An isoleucine on a helix, flanked by a glutamate, an arginine and a methionine, marked the centre of the site on the target, an ImmA/IrrE family metallo-endopeptidase from Bifidobacterium. The binder was a nanobody.

Target sequence: MGYEDLLAEALRLGVKVRERELSPGRCGCYYAPGRLIIIDETLPDFARRCTLVHELVHARHHDRGCGTTYGAKAERRARRETALRLINPTEYAIAERMYEGDSFLIAQALDVTVQVVEDYKEMLHDSVAV

Starting nanobody: EVQLVESGGGLVQPGGSLTLSCAASGFTVSDYSMAWYRQAPGKKRELVAAILRSDRTLYMDSVKGRFTISRDNAKNSVYLQMNSLRAEDTAVYYCARESDDEDPLFSWGQGTLVTVSS

Every structure and binding outcome here was predicted, and none was measured. Each design was made from, and compared with, the best so far, called the parent. Edited residues always belong to the nanobody, and numbering runs sequentially along each chain, without an antibody scheme.

## Design 1: Positions 56 and 58

Arg56Met and Leu58Val altered CDR2. The arginine had formed a salt bridge with target Asp111, while the leucine lay against target Ile94, Ala95, Met98, Tyr99 and Ala109. The modelled interface deteriorated sharply, leaving no reliable pose. Lost charge pairing or shorter hydrophobic reach may have been responsible.

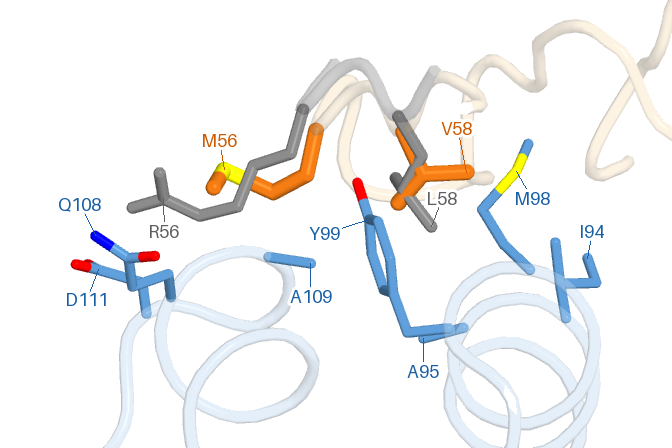
Arg56Met and Leu58Val (old side chains gray, new orange), with target residues including Met98, Tyr99 and Asp111 in blue. The close-ups each come from a single predicted structure, whose polar contacts are dashed; only those that persist from model to model count as bonds in the text.

## Design 2: Positions 52 and 56

Leu52Asn replaced a CDR2 residue resting on target Glu91 and Ile94, and Arg56Trp removed the partner of target Asp111. Binding was predicted to weaken greatly, and the nanobody could not be placed with confidence. A polar amide probably suited Ile94 poorly, although the bulky tryptophan may have contributed.

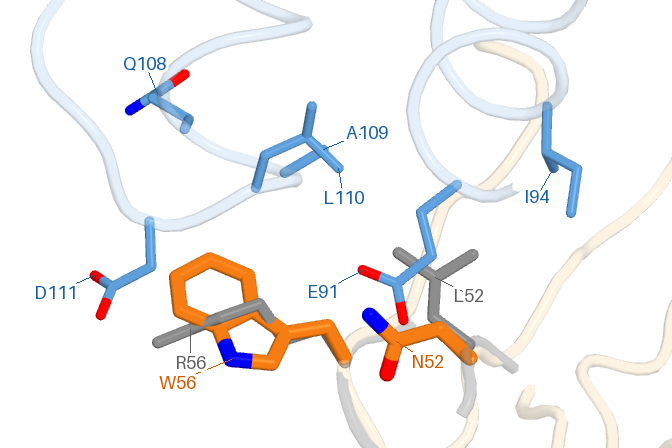
Leu52Asn and Arg56Trp overlaid on the parent's pose, with target Glu91, Ile94 and Asp111.

## Design 3: Positions 98 and 104

In CDR3, Glu98Tyr replaced a residue that touched target Ile94 and paired with Arg97, while Pro104Glu changed one without steady contacts. The pair was predicted to be beneficial, and this design became the parent. Tyr98 lay against target Thr90 and Ile94. New hydrogen bonds joined the binder's Ser99 backbone to target Thr90, and binder Arg56 to the target backbone at Gln108 and Ala109. The loops may have seated better, though neither edit was tested alone.

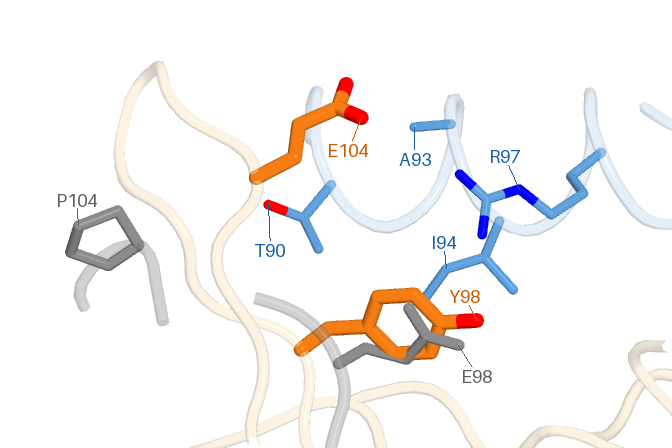
Glu98Tyr and Pro104Glu with target Thr90, Ile94 and Arg97.

## Design 4: Positions 98 and 100

Tyr98Ser removed the ring from target Thr90 and Ile94, and Asp100Tyr replaced a residue grazing target Asn88 and Thr90. The combination was predicted to be neutral and was not kept. Ser98 made little contact and binder Ser99 lost its hydrogen bond, but Tyr100 reached target Pro89, perhaps compensating.

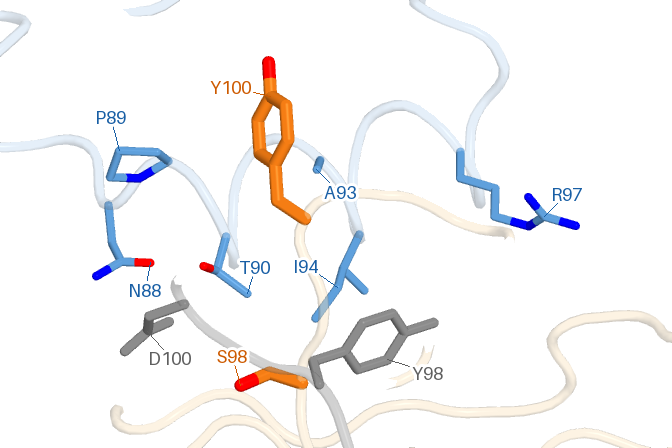
Tyr98Ser and Asp100Tyr with target Pro89, Thr90 and Ile94.

## Design 5: Positions 54, 98 and 100

Ser54Asn, Tyr98Trp and Asp100Ser came together. Ser54 had made a backbone hydrogen bond to target Glu91, Tyr98 had covered target Thr90 and Ile94, and Asp100 had made only glancing contact. The edits were predicted to impair binding severely. No dependable pose emerged to explain why.

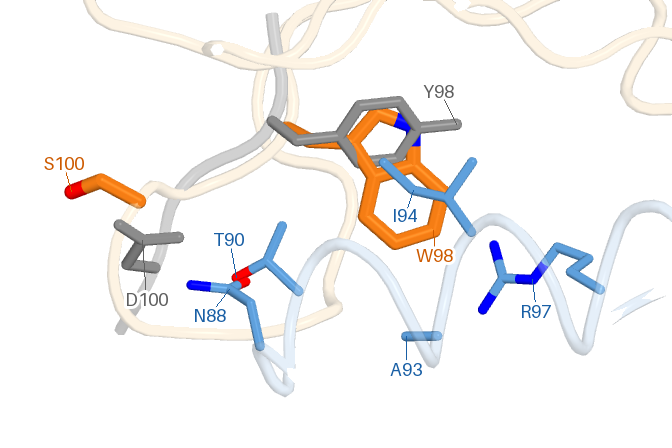
Tyr98Trp and Asp100Ser with target Asn88, Thr90 and Ile94.

## Design 6: Position 56

Arg56Tyr exchanged the arginine that paired with target Asp111 and bonded to the backbone of Gln108 and Ala109. The modelled interface improved, giving a new parent. The ring rested on target Gln108 and Ala109, while target Glu91 gained a hydrogen bond from binder Ser33 and a salt bridge from binder Arg53. Although binder Leu58 lost some packing, tyrosine seemingly let the nanobody settle better around Glu91.

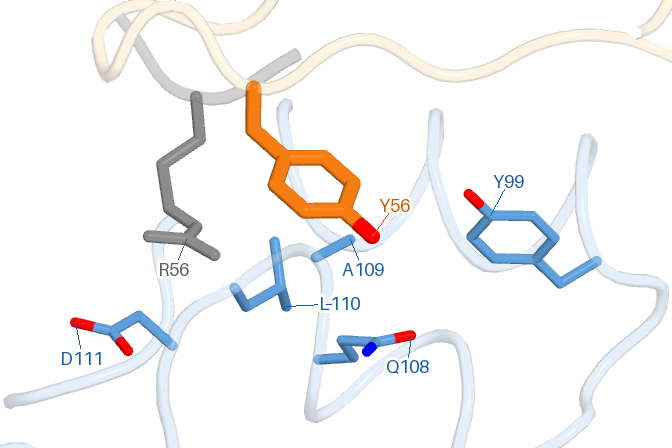
Arg56Tyr with target Gln108, Ala109 and Asp111.

## Design 7: Positions 52 and 58

Leu52Gly and Leu58Asp replaced two leucines, the first touching target Glu91, Ile94 and Ala109, the second Ala95, Met98 and Tyr99. This was predicted to be strongly deleterious, with no credible pose. Deleting one side chain and bringing a carboxylate to a nonpolar patch probably undid the hydrophobic contact.

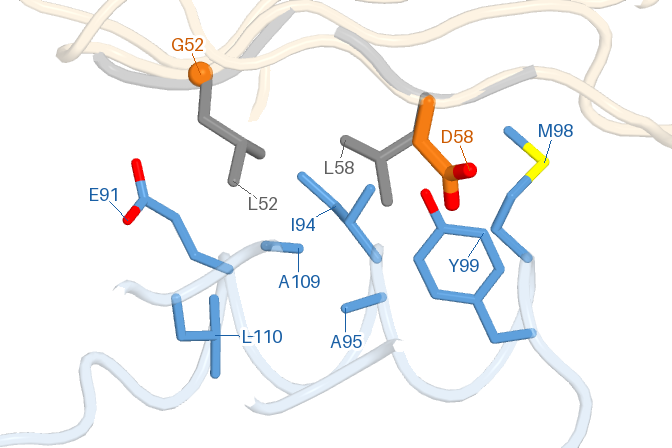
Leu52Gly and Leu58Asp overlaid on the parent's pose, with target Ile94, Met98 and Tyr99.

## Design 8: Positions 33, 52 and 56

Ser33Gly removed a CDR1 side chain bonded to target Glu91, while Leu52Phe and Tyr56Phe altered two neighbours of target Ala109. The modelled interface deteriorated greatly. Phe52 touched more of the target, but the pose shifted and the binder's framework Leu47 left target Arg97 and Met98. The larger residue at 52 may have displaced the nanobody.

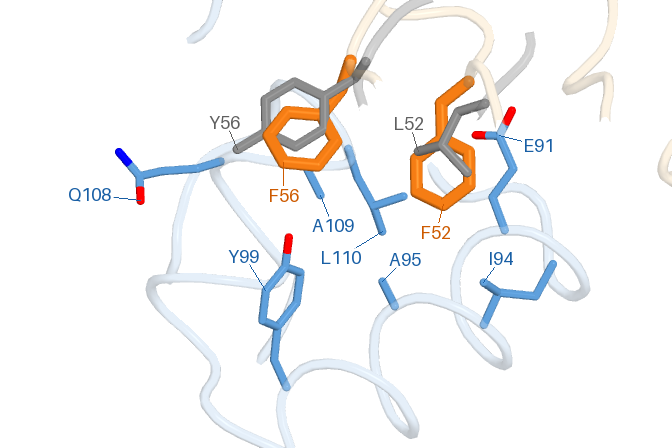
Leu52Phe and Tyr56Phe with target Ile94, Tyr99 and Ala109.

## Design 9: Positions 33 and 106

Ser33Pro replaced the serine bonded to target Glu91, and Phe106Val changed a CDR3 residue with no lasting contact. Together they were predicted to strengthen binding, and both were carried forward. Pro33 nestled against target Glu91 and Ile94, while Val106 stayed clear. Nonpolar packing plausibly outweighed the lost hydrogen bond, though Val106 could have acted indirectly.

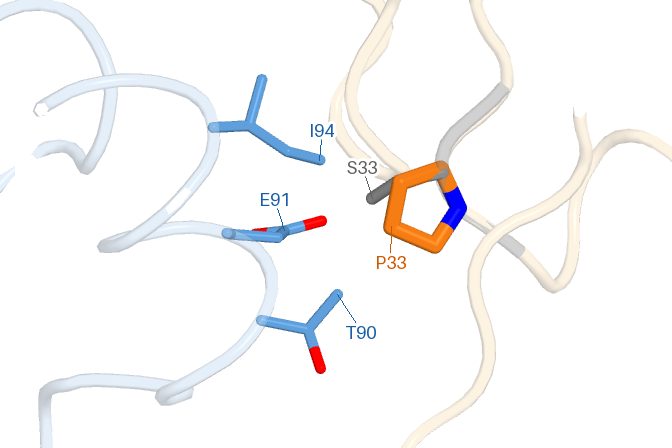
Ser33Pro with target Thr90, Glu91 and Ile94.

## Design 10: Positions 52 and 57

Leu52Phe enlarged the residue on target Glu91, Ile94 and Ala109, and Thr57Val replaced one that brushed target Tyr99. The pair was predicted to weaken binding markedly. Phe52 kept the leucine's partners and added target Leu110, while Val57 made no steady contact. These contacts did not explain the loss, though crowding by the ring was possible.

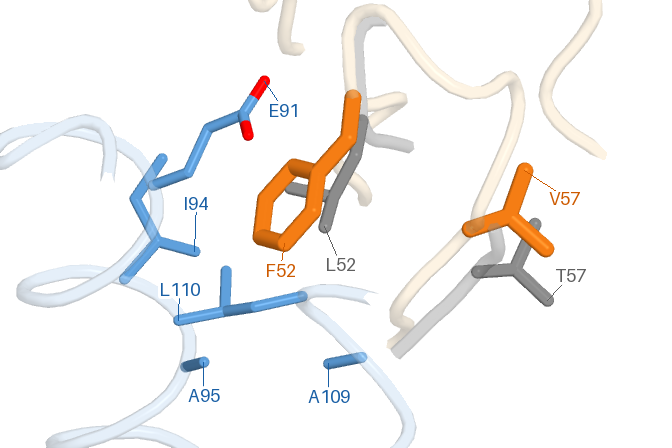
Leu52Phe and Thr57Val with target Glu91, Ile94 and Leu110.

## Design 11: Positions 52 and 98

Leu52Trp and Tyr98Ile changed two residues that both touched target Ile94. The modelled interface deteriorated badly, and no trustworthy pose remained. Tryptophan may have been too large for position 52, but its effect could not be separated from that of Tyr98Ile.

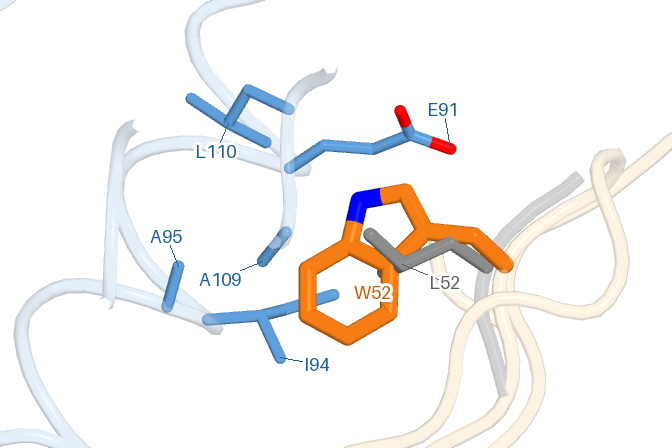
Leu52Trp overlaid on the parent's pose, with target Glu91, Ile94 and Ala109.

## Design 12: Positions 50 and 58

Ala50Val enlarged a CDR2 residue that scarcely reached target Ile94 and Met98, and Leu58Ile reshaped the one on target Ala95, Met98 and Tyr99. Predicted binding was essentially unchanged, so the parent stayed. Val50 met target Ile94 and Ile58 kept the leucine's partners, suggesting that this patch accepted a similar aliphatic side chain.

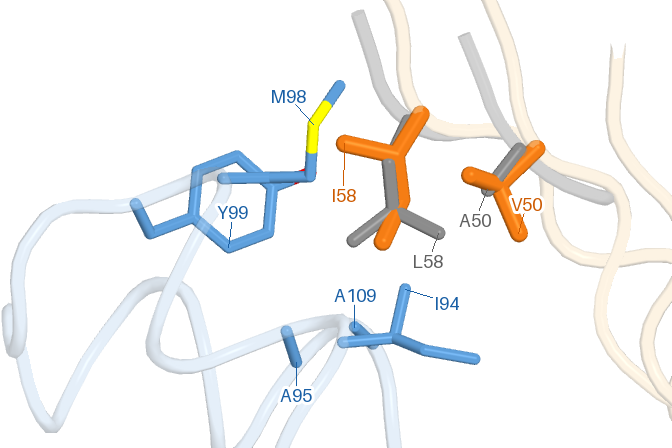
Ala50Val and Leu58Ile with target Ile94, Met98 and Tyr99.

## Design 13: Positions 56 and 58

Tyr56Phe took the hydroxyl from the ring on target Gln108 and Ala109, and Leu58Tyr replaced the leucine on target Ala95, Met98 and Tyr99. The edits were predicted to be highly deleterious, and the pose became uncertain. Tyr58, the more drastic change, may not have fitted the patch.

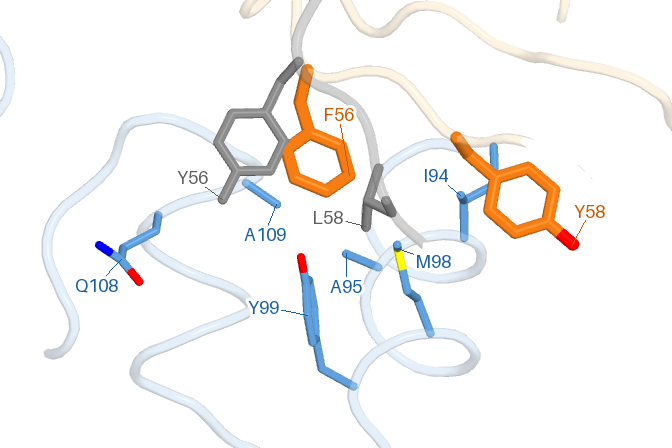
Tyr56Phe and Leu58Tyr with target Met98, Tyr99 and Ala109.

## Design 14: Position 103

Asp103Lys reversed the charge of a CDR3 residue without steady target contact. It was predicted to be neutral and was set aside. The lysine also found no partner, which probably explained the indifference.

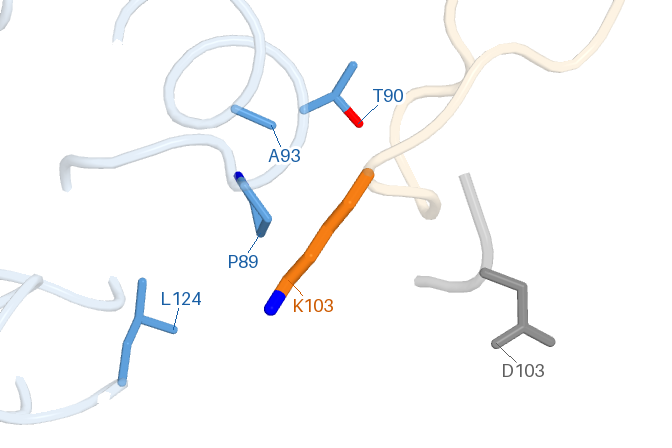
Asp103Lys, with the parent overlaid on the new pose, and target Pro89, Thr90 and Ala93.

## Design 15: Positions 56 and 58

Tyr56Gln removed the ring from target Gln108 and Ala109, while Leu58Tyr again replaced the leucine beside target Met98. This pairing was predicted to impair binding heavily and gave no convincing pose. Its shared edit with Design 13 pointed to Tyr58, although both designs also lost Tyr56.

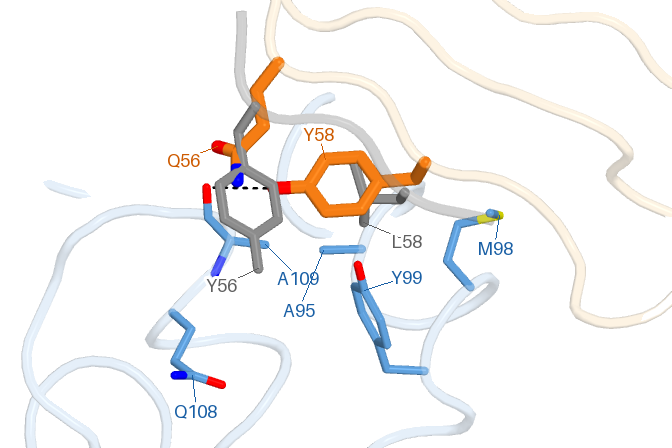
Tyr56Gln and Leu58Tyr with target Met98, Tyr99 and Gln108.

## Design 16: Positions 100, 103 and 105

Asp100Leu, Asp103Lys and Leu105Pro altered CDR3. Of the old residues, only Asp100 had even grazed the target, at Asn88. The set was predicted to improve binding and was adopted. The binder's Leu100 backbone hydrogen-bonded to target Asn88 and Thr90, the backbones of binder Asp101 and Glu102 also bonded to Thr90, and Lys103 lay on target Ala93. Since Asp103Lys alone had been neutral, the other edits probably helped reshape the loop.

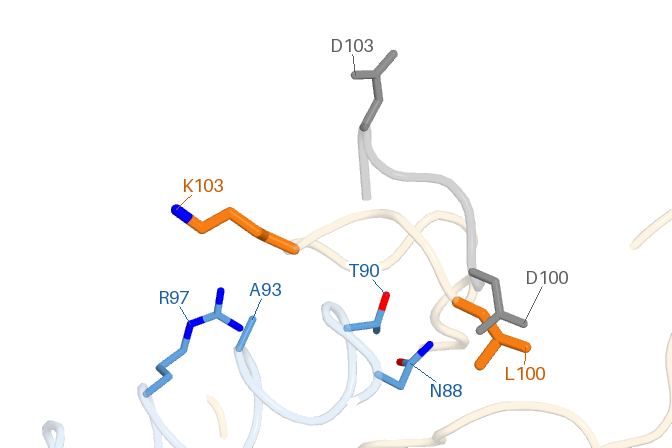
Asp100Leu and Asp103Lys with target Asn88, Thr90 and Ala93.

## Design 17: Positions 59 and 99

Tyr59Val replaced a residue skimming target Met98, and Ser99Thr changed one whose backbone bonded to target Thr90. The modelled interface held level, and neither edit was retained. Val59 still skimmed Met98, whereas Thr99 lost the bond, perhaps cushioned by the neighbouring backbone contacts.

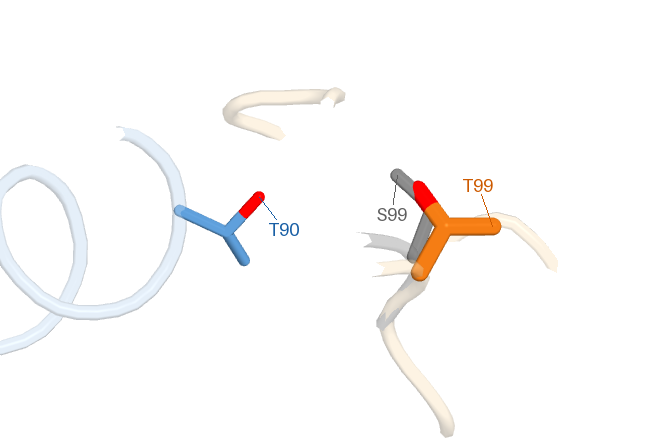
Ser99Thr with target Thr90.

## Design 18: Positions 53 and 99

Arg53Tyr replaced the salt-bridge partner of target Glu91, and Ser99His the serine bonded to target Thr90. Binding was predicted to weaken substantially. Both positions kept their backbone hydrogen bonds, but the charge pairing and packing between position 53 and Glu91 vanished. That loss was the likelier cause, though the histidine could not be excluded.

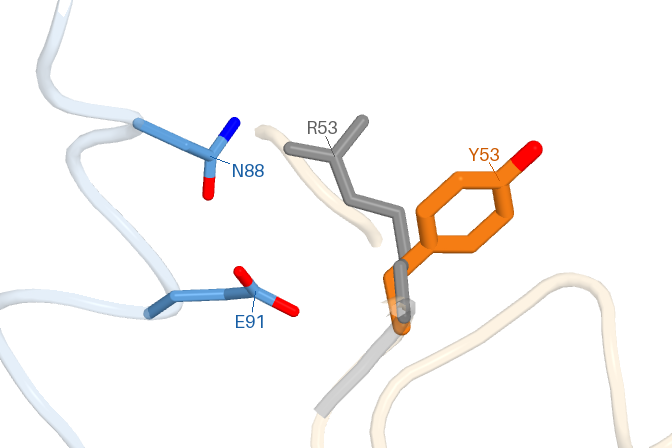
Arg53Tyr with target Asn88 and Glu91.

## What the predictions favored

Design 16 was the best overall, with a confidently modelled interface and far better predicted binding than the start. It carried Ser33Pro, Arg56Tyr, Glu98Tyr, Asp100Leu, Asp103Lys, Pro104Glu, Leu105Pro and Phe106Val.

Final nanobody: EVQLVESGGGLVQPGGSLTLSCAASGFTVSDYPMAWYRQAPGKKRELVAAILRSDYTLYMDSVKGRFTISRDNAKNSVYLQMNSLRAEDTAVYYCARYSLDEKEPVSWGQGTLVTVSS

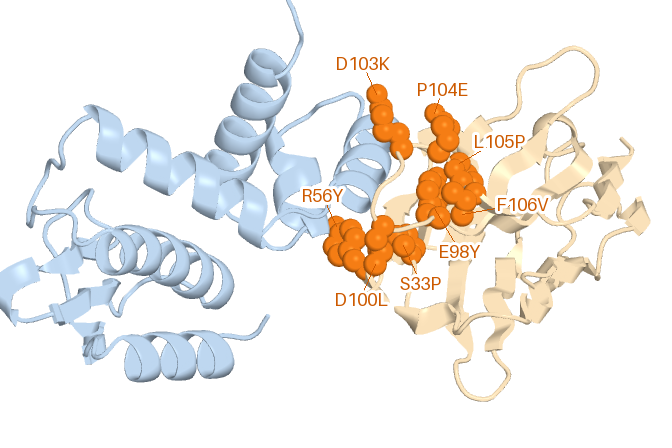
The final complex, with the target pale blue, the nanobody pale orange and the changed side chains as orange spheres.

The predictions favored a largely nonpolar cover for target Ile94, supplied by binder Pro33, Leu52 and Tyr98. They also favored leucine or isoleucine at binder position 58, against target Ala95, Met98 and Tyr99, and tyrosine at 56, against target Gln108 and Ala109.

Polar contacts surrounded this modelled core. Binder Arg53 paired with target Glu91, binder Tyr37 and Glu104 held target Arg97, and the CDR3 backbone from 99 to 102 bonded to target Thr90.

The changes to avoid, all seen only alongside other edits, were aromatic residues, asparagine or glycine at 52, shorter, charged or aromatic residues at 58, and loss of the arginine at 53.